Substitutions in a nanobody designed against a DUF4177 domain-containing protein

The target is a DUF4177 domain-containing protein, with the sequence: MLKWEYALLVRRRQAATTDVGWEVVFVWYGPDGSMVDVTPYGDTALAHLNRAGDQGWELVAMSEDPSLPGNNELHRYHLKRPKAVTPPPRQRMRAGGRPRRTISG

The starting nanobody, numbered sequentially rather than by an antibody scheme, is: EVQLVESGGGVVQPGGSLRLSCAASGSTSNILSMYWYRQAAGIERELIATISISGRANYVDSVKGRFTISRDNSENTMYLQMNSLRAEDTGLYYCAAERLLPDELNYYWGQGTLVTVSS

A model of the two together, with the target as the first chain:
Amino acid sequence: MLKWEYALLVRRRQAATTDVGWEVVFVWYGPDGSMVDVTPYGDTALAHLNRAGDQGWELVAMSEDPSLPGNNELHRYHLKRPKAVTPPPRQRMRAGGRPRRTISG
Amino acid sequence: EVQLVESGGGVVQPGGSLRLSCAASGSTSNILSMYWYRQAAGIERELIATISISGRANYVDSVKGRFTISRDNSENTMYLQMNSLRAEDTGLYYCAAERLLPDELNYYWGQGTLVTVSS
């Protein structure tokens, strides 16, 4: 049975109140919900989406928060990928190195 | 929910220094960015410094070179080192934090700490 897992890439841009513009951070929420700062791995949303694509993630939706003031931006990129079906534990077939595979169909 | 409590305000002469602290408590694991604002009498609260979760800082021009923002994520505390203080730095200093969840963004504010720069 095909199952899906989901992740979220967030691009957050905050404008300073001066001519020294803003700061952009990229945050990744994996399927377990933990937040990871991924800003060092790319300067653009496209770069981060391609990085995620290399790991099997597909972009399925994007949203932005229109209520943020000024030059503030919050973009959410929702991704999914097939979740591997965890097989039953295996035993080794060799006597000395007992297999971790169980006999199953 | 996040609670923020500022401390370190006081009275100081021009040219002096103060260090403000902002301690965060509650659901702090999802705090993304933290901020210092200040409010002088009769003026709207203004943003003066920001710090990202990774420690990158930004400042408004009027405090660049004099103020330094920092954060200690292990203690959930943000600091503002204020040097070369001027009369125009007088005001109520607020910390703020944004908490980013997958489906919402919330802001939290402290009660403020008073800084008075006078001779």

All structures and binding changes described here are computed predictions, not laboratory measurements.

Round 1 makes Y107E in the binder's CDR3, where Tyr107 hydrogen-bonds to target Arg12. According to the prediction, the variant binds worse than the starting design, which remains the parent (the best design so far). The variant cannot be placed reliably on the target. Glutamate could in principle pair with arginine, but it may be too short to replace the tyrosine's hydrogen bond.

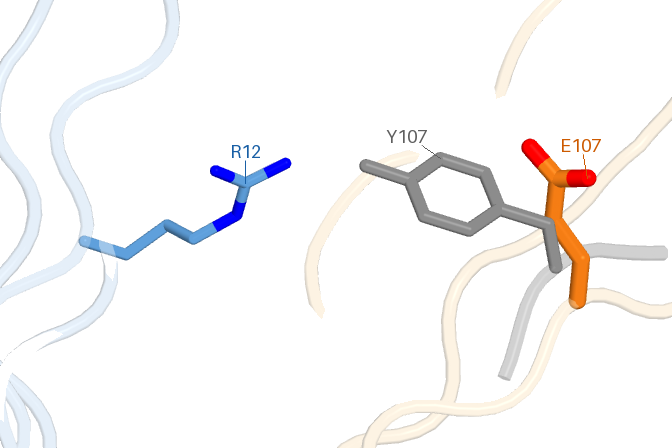
Y107E beside target Arg12, with the old side chain in gray, the new one in orange and the target in blue. In every panel, a dashed line is a polar contact in that particular model; the text counts only contacts that most of the models share.

Round 2 makes S54G in CDR2, where Ser54 only grazes target Asp37. Per the model, S54G probably enhances recognition of the target, and the variant becomes the parent. Gly54 has the same marginal contact, so contacts do not explain the gain; glycine may let the loop turn more comfortably.

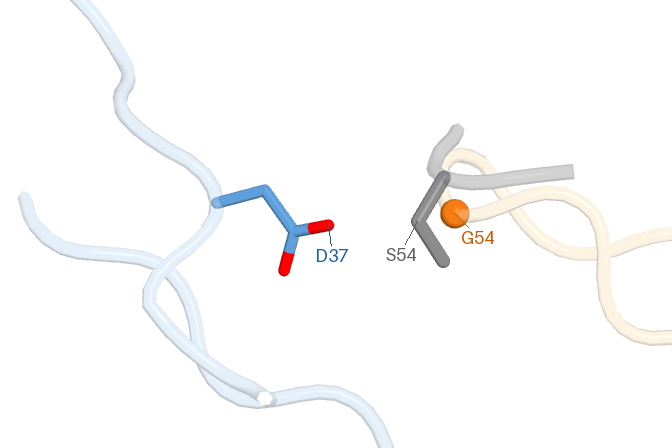
S54G beside target Asp37.

Round 3 makes N30Y in CDR1, where Asn30 lightly contacts target Tyr29 and Met35. Next to the parent, the variant is predicted to bind about equally well, and it is not kept. Tyr30 rests against both residues and hydrogen-bonds to the backbone of target Gly33, while binder Asn58 loses contact with target Gly21. Added local contacts need not improve the interface as a whole.

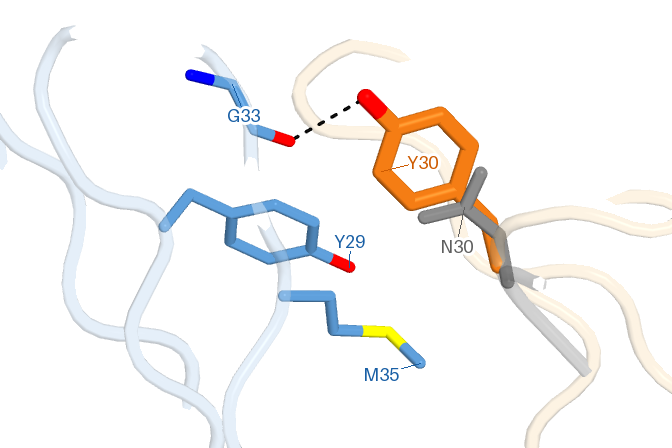
N30Y with target Tyr29, Gly33 and Met35.

Round 4 examines N30Y/L32F/E104S. In the parent, Asn30 grazes target Tyr29 and Met35, Leu32 lies against target Arg12, and Glu104 just reaches target Arg76. Predicted binding is enhanced, and all three substitutions are carried forward. The nanobody shifts, with Tyr30 against target Tyr29, Gly33 and Met35, and Phe32 across target Val25, Val27, Met35 and Asp37. CDR2 trades some packing for a Ser52 hydrogen bond and an Arg56 salt bridge to target Asp37, and Ile53 moves onto target Met35. A phenyl ring plausibly suits this largely nonpolar strand surface, although this round alone cannot assign the credit.

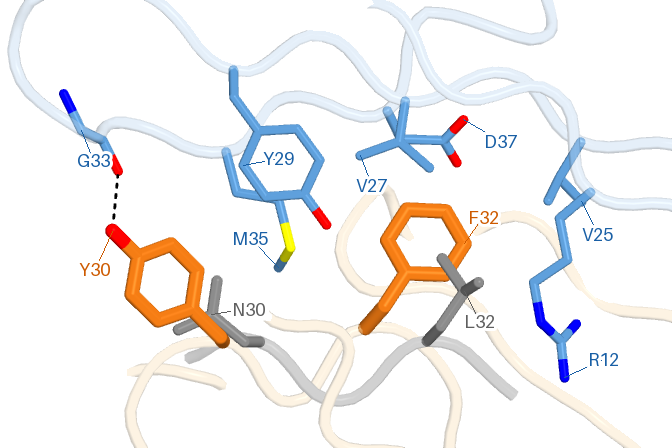
L32F and N30Y with target Arg12, Val25, Val27, Tyr29, Gly33, Met35 and Asp37.

Round 5 makes Y30M/F32N/R56T. It replaces both aromatic residues around target Met35, along with Arg56, which forms salt bridges to target Glu23 and Asp37 and a hydrogen bond to target Thr39. According to the prediction, the variant binds far worse than the parent and is dropped. No dependable arrangement of the complex emerges. Losses of nonpolar packing and charge pairing may both contribute.

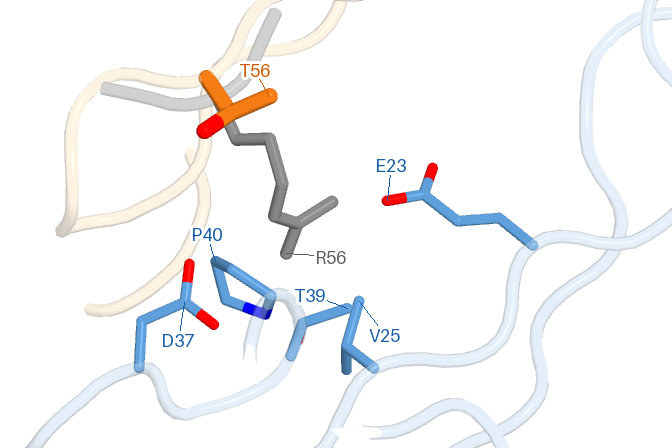
R56T, overlaid on the parent's pose, with target Glu23, Val25, Asp37, Thr39 and Pro40.

Round 6 makes G54R, at the glycine that borders target Asp37. Per the model, G54R probably impairs recognition severely, so Gly54 stays. The variant's placement is uncertain. Despite the nearby negative charge, both arginine and serine fare worse than glycine, suggesting that space or backbone freedom matters most here.

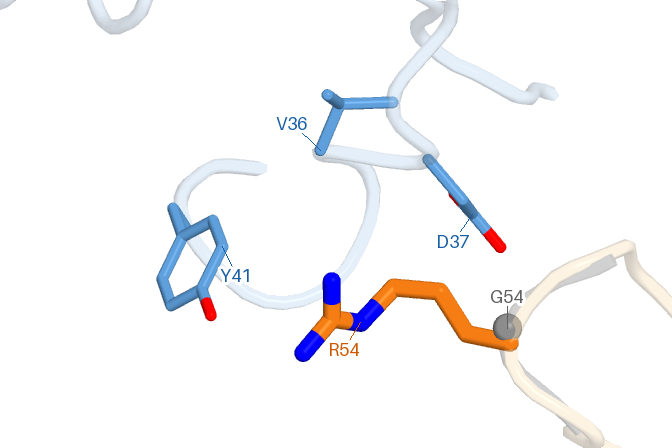
G54R, overlaid on the parent's pose, with target Val36, Asp37 and Tyr41.

Round 7 makes F32M, replacing the ring that covers target Val25, Val27, Met35 and Asp37. Next to the parent, the variant is expected to bind worse, and it is set aside. Met32 keeps the nonpolar partners but not Asp37. Binder Ser52 and Arg56 also lose their bonds to that aspartate, and Ile53 leaves target Met35. A flexible chain seems less able than a rigid ring to hold CDR2 in register.

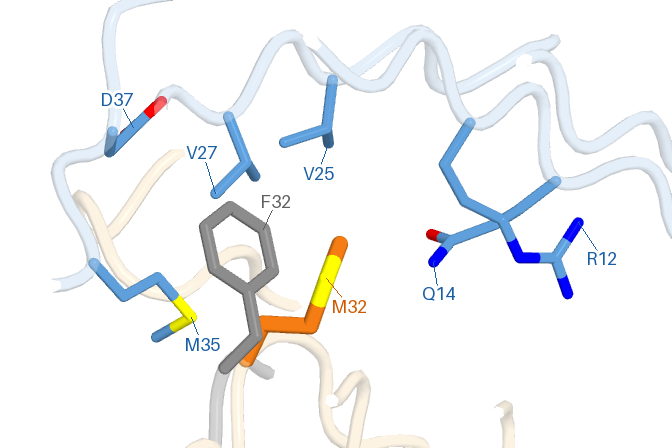
F32M with target Arg12, Gln14, Val25, Val27, Met35 and Asp37.

Round 8 examines L105A in CDR3, where Leu105 makes glancing contact with target Arg12 and Leu68. Computed binding is enhanced, and the variant becomes the parent. Ala105 retains only a faint contact with Arg12. No new interaction accounts for the gain, but removing underused bulk may help the loop settle.

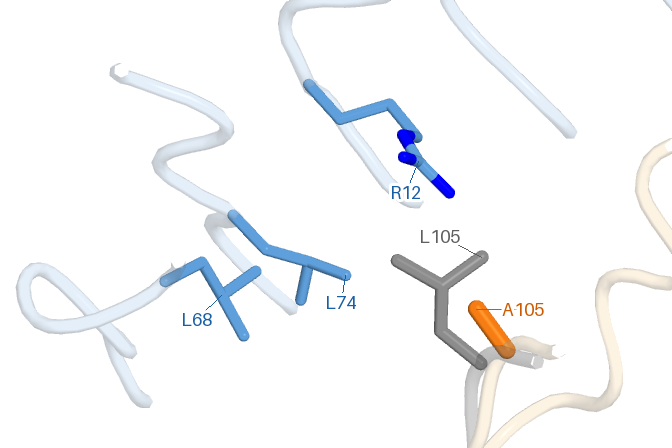
L105A with target Arg12, Leu68 and Leu74.

Round 9 makes F32L/N58S/L101D. Phe32 now contacts target Gln14 as well as its earlier partners, Asn58 grazes target Thr17 and Glu23, and Leu101 just reaches target Tyr29. According to the prediction, the variant binds far worse than the parent, which is retained. Its contacts cannot be assigned with confidence. Removing the ring or adding a charge to a nonpolar stretch of CDR3 could be responsible, but the three effects are not separated.

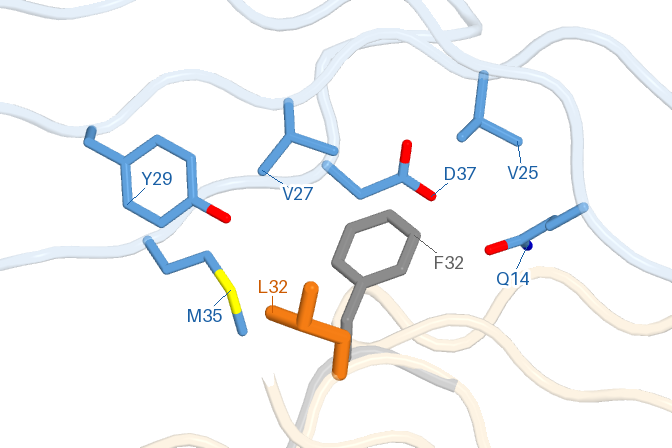
F32L, overlaid on the parent's pose, with target Gln14, Val25, Val27, Tyr29, Met35 and Asp37.

Round 10 makes D103T in CDR3, where Asp103 has only slight contact with target Arg76. Per the model, D103T probably impairs recognition greatly, and it is rejected. Thr103 forms a backbone hydrogen bond with Arg76, while binder Tyr30 loses its packing against target Gly33. These small changes hardly explain the size of the drop. The aspartate may provide longer-range attraction to the arginine or support the loop's shape.

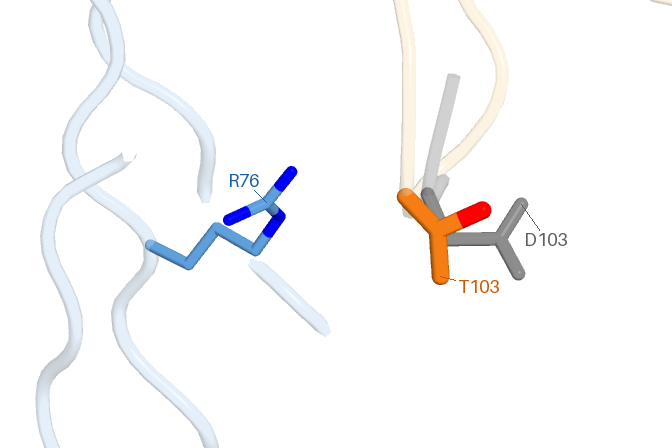
D103T beside target Arg76.

Round 11 makes F32L alone, restoring the starting residue where Phe32 spans target Gln14, Val25, Val27, Met35 and Asp37. Next to the parent, the variant is predicted to bind far worse, so Phe32 stays. Leu32 reaches only target Arg12 and Val27, and the nanobody moves. Binder Ser52 loses its hydrogen bond to target Asp37, binder Tyr35 and Leu47 leave target Ala15, and binder Asp61 approaches the like-charged target Asp19. This isolates the value of Phe32, whose broad ring appears to set the orientation of the whole binder.

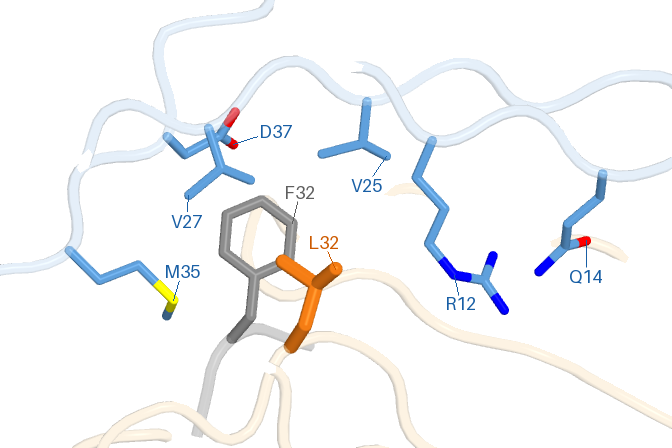
F32L with target Arg12, Gln14, Val25, Val27, Met35 and Asp37.

Round 12 examines I31L in CDR1, where Ile31 scarcely contacts target Met35. Predicted binding is sharply diminished, and the parent stands. The variant has no well-defined position on the target, and so slight a contact cannot explain the loss. The β-branched isoleucine may shape the loop between binder Tyr30 and Phe32.

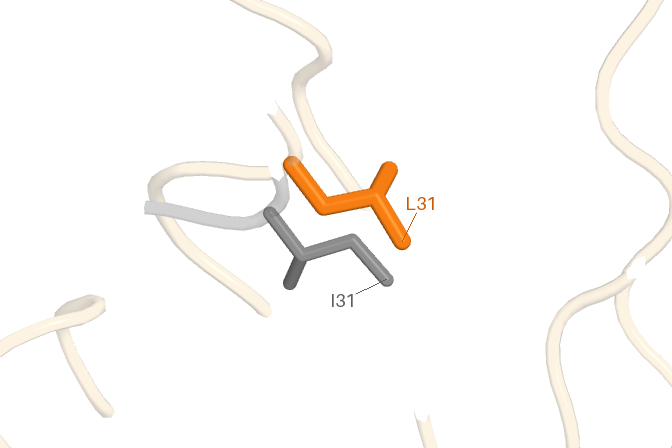
I31L, with no target residue near enough to be drawn.

Round 13 makes S52T in CDR2, where Ser52 lies against target Asp37 and hydrogen-bonds to it. According to the prediction, the variant binds better than the parent and replaces it. Thr52 makes the same contacts, so the cause is not evident from them. Threonine keeps the hydroxyl, and its extra methyl group may steady that hydroxyl toward the carboxylate.

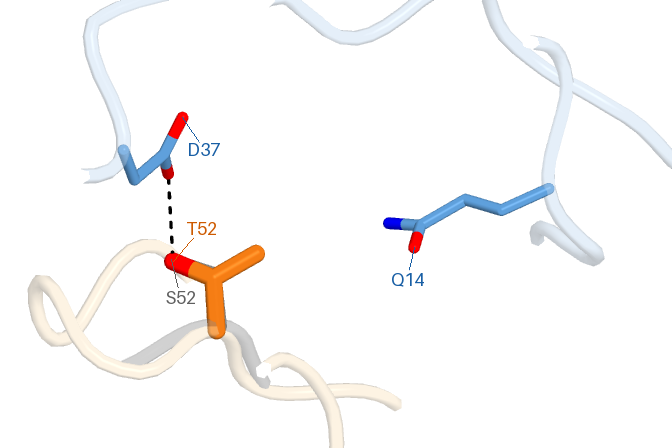
S52T with target Gln14 and Asp37.

Round 14 makes S29T/F32L/S33F in CDR1. Ser29 has no consistent target contact, Phe32 covers the patch around target Val25 and Met35, and Ser33 hydrogen-bonds to target Gln14. Per the model, the combination probably impairs recognition, and it is not adopted. Thr29 remains unengaged, Leu32 meets target Arg12 and Val27, and Phe33 lies against target Arg12, Gln14 and Val25 without the hydrogen bond. The binder shifts, losing contacts with target Ala15 and Thr17 while Thr52 gains target Glu23 and Val25. The decline is milder than in round 11, so Phe33 may partly replace the missing ring, though the variants also differ elsewhere.

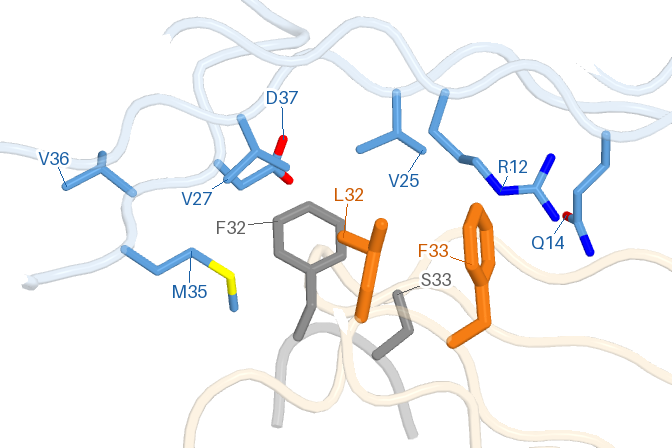
F32L and S33F with target Arg12, Gln14, Val25, Val27, Met35, Val36 and Asp37.

Round 15 makes L101Y in CDR3, where Leu101 brushes target Tyr29. Next to the parent, the variant is expected to bind far worse, and it is discarded. No reliable complex is obtained. The larger ring may disturb the neighbouring binder residues Leu100 and Pro102, which both engage Tyr29.

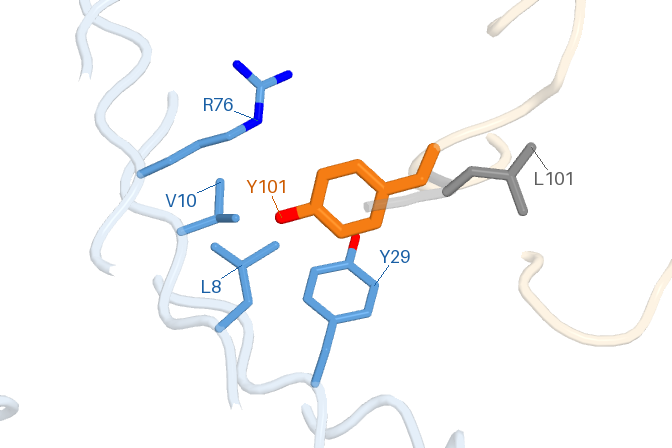
L101Y, overlaid on the parent's pose, with target Leu8, Val10, Tyr29 and Arg76.

Round 16 examines D103Y, at the aspartate that skirts target Arg76. Computed binding is greatly diminished, and Asp103 stays. The variant's contacts are unresolved. Threonine and tyrosine differ widely in size yet both fare badly, which points to a need for aspartate's charge or its influence on loop geometry.

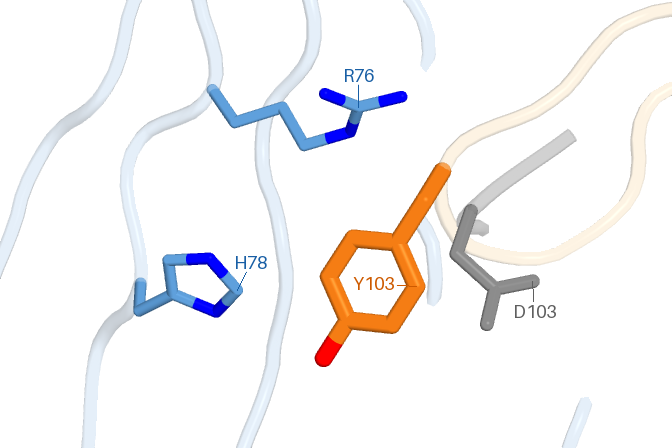
D103Y, overlaid on the parent's pose, with target Arg76 and His78.

Round 17 makes R56W, replacing the arginine that bonds to target Glu23, Asp37 and Thr39. According to the prediction, the variant binds far worse than the parent and is not kept. Trp56 contacts only target Pro40, and the nanobody shifts, losing packing at target Ala15 and Thr17. Tryptophan cannot form salt bridges, so its bulk is probably a poor exchange for a positive charge between acidic residues.

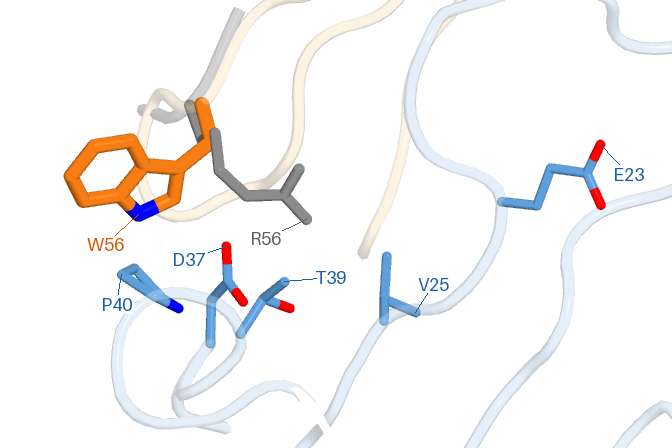
R56W with target Glu23, Val25, Asp37, Thr39 and Pro40.

Round 18 makes I31Y/Y35S/L101M. Ile31 and Leu101 lightly contact target Met35 and Tyr29, respectively, and binder Tyr35 rests on target Ala15. Per the model, the combination probably impairs recognition severely, and the parent is retained. The variant cannot be positioned with confidence. Positions 31 and 101 are each sensitive to other substitutions, and serine may leave a gap over Ala15, but no single cause can be identified.

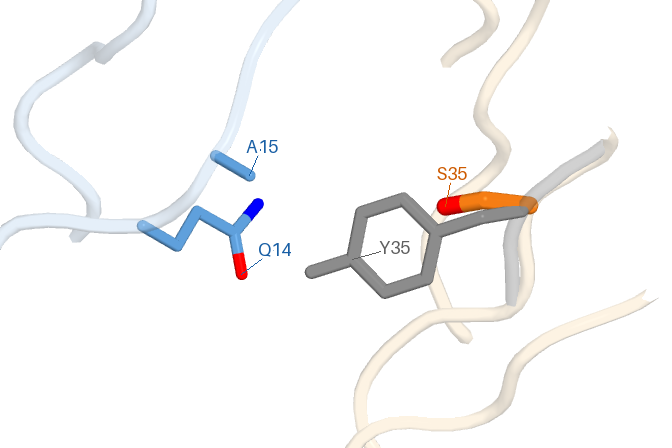
Y35S, overlaid on the parent's pose, with target Gln14 and Ala15.

The best design overall is the round 13 variant, which carries N30Y/L32F/S52T/S54G/E104S/L105A. It is predicted to bind far better than the starting nanobody, with a confidently modelled interface.

Its sequence is: EVQLVESGGGVVQPGGSLRLSCAASGSTSYIFSMYWYRQAAGIERELIATITIGGRANYVDSVKGRFTISRDNSENTMYLQMNSLRAEDTGLYYCAAERLLPDSANYYWGQGTLVTVSS

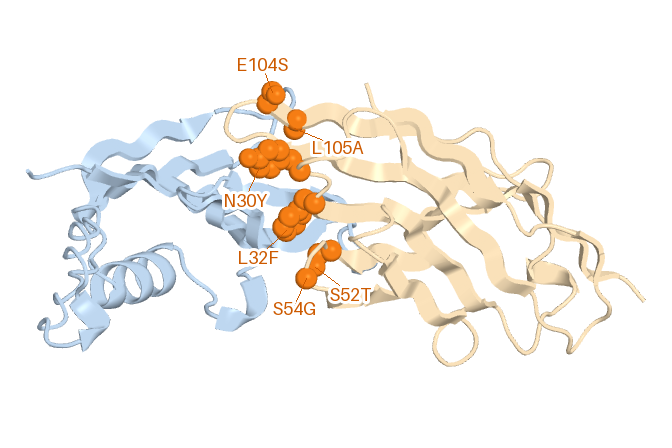
The final complex, with the target in pale blue, the binder in pale orange and the side chains that differ from the start as orange spheres.

The predictions favor a binder that covers the target's nonpolar strand patch and pairs with the acidic residues beside it. Position 32 does best with phenylalanine over target Val25, Val27 and Met35. Position 56 calls for a long, positive side chain reaching target Glu23 and Asp37, and position 52 for a hydroxyl directed at Asp37, preferably from threonine. Tyr30 extends the interface to target Tyr29 and Gly33, although it brings no clear gain alone, and Ser104 is never tested separately.

Supporting contacts, whose individual worth is untested, join binder Ser33 to target Gln14 and binder Glu98 to target Arg12. Binder Tyr35, Leu47, Tyr59 and Val60 line target residues 15 to 17, while binder Leu100 and Pro102 make backbone hydrogen bonds with target Tyr29 and Arg76, respectively.

At the margins, the predictions favor small residues, glycine at 54 and alanine at 105, and keeping Ile31, Leu101 and Asp103 despite their faint contacts. They disfavor leucine or methionine at 32, arginine at 54, tryptophan at 56 and, at least in the starting design, glutamate at 107.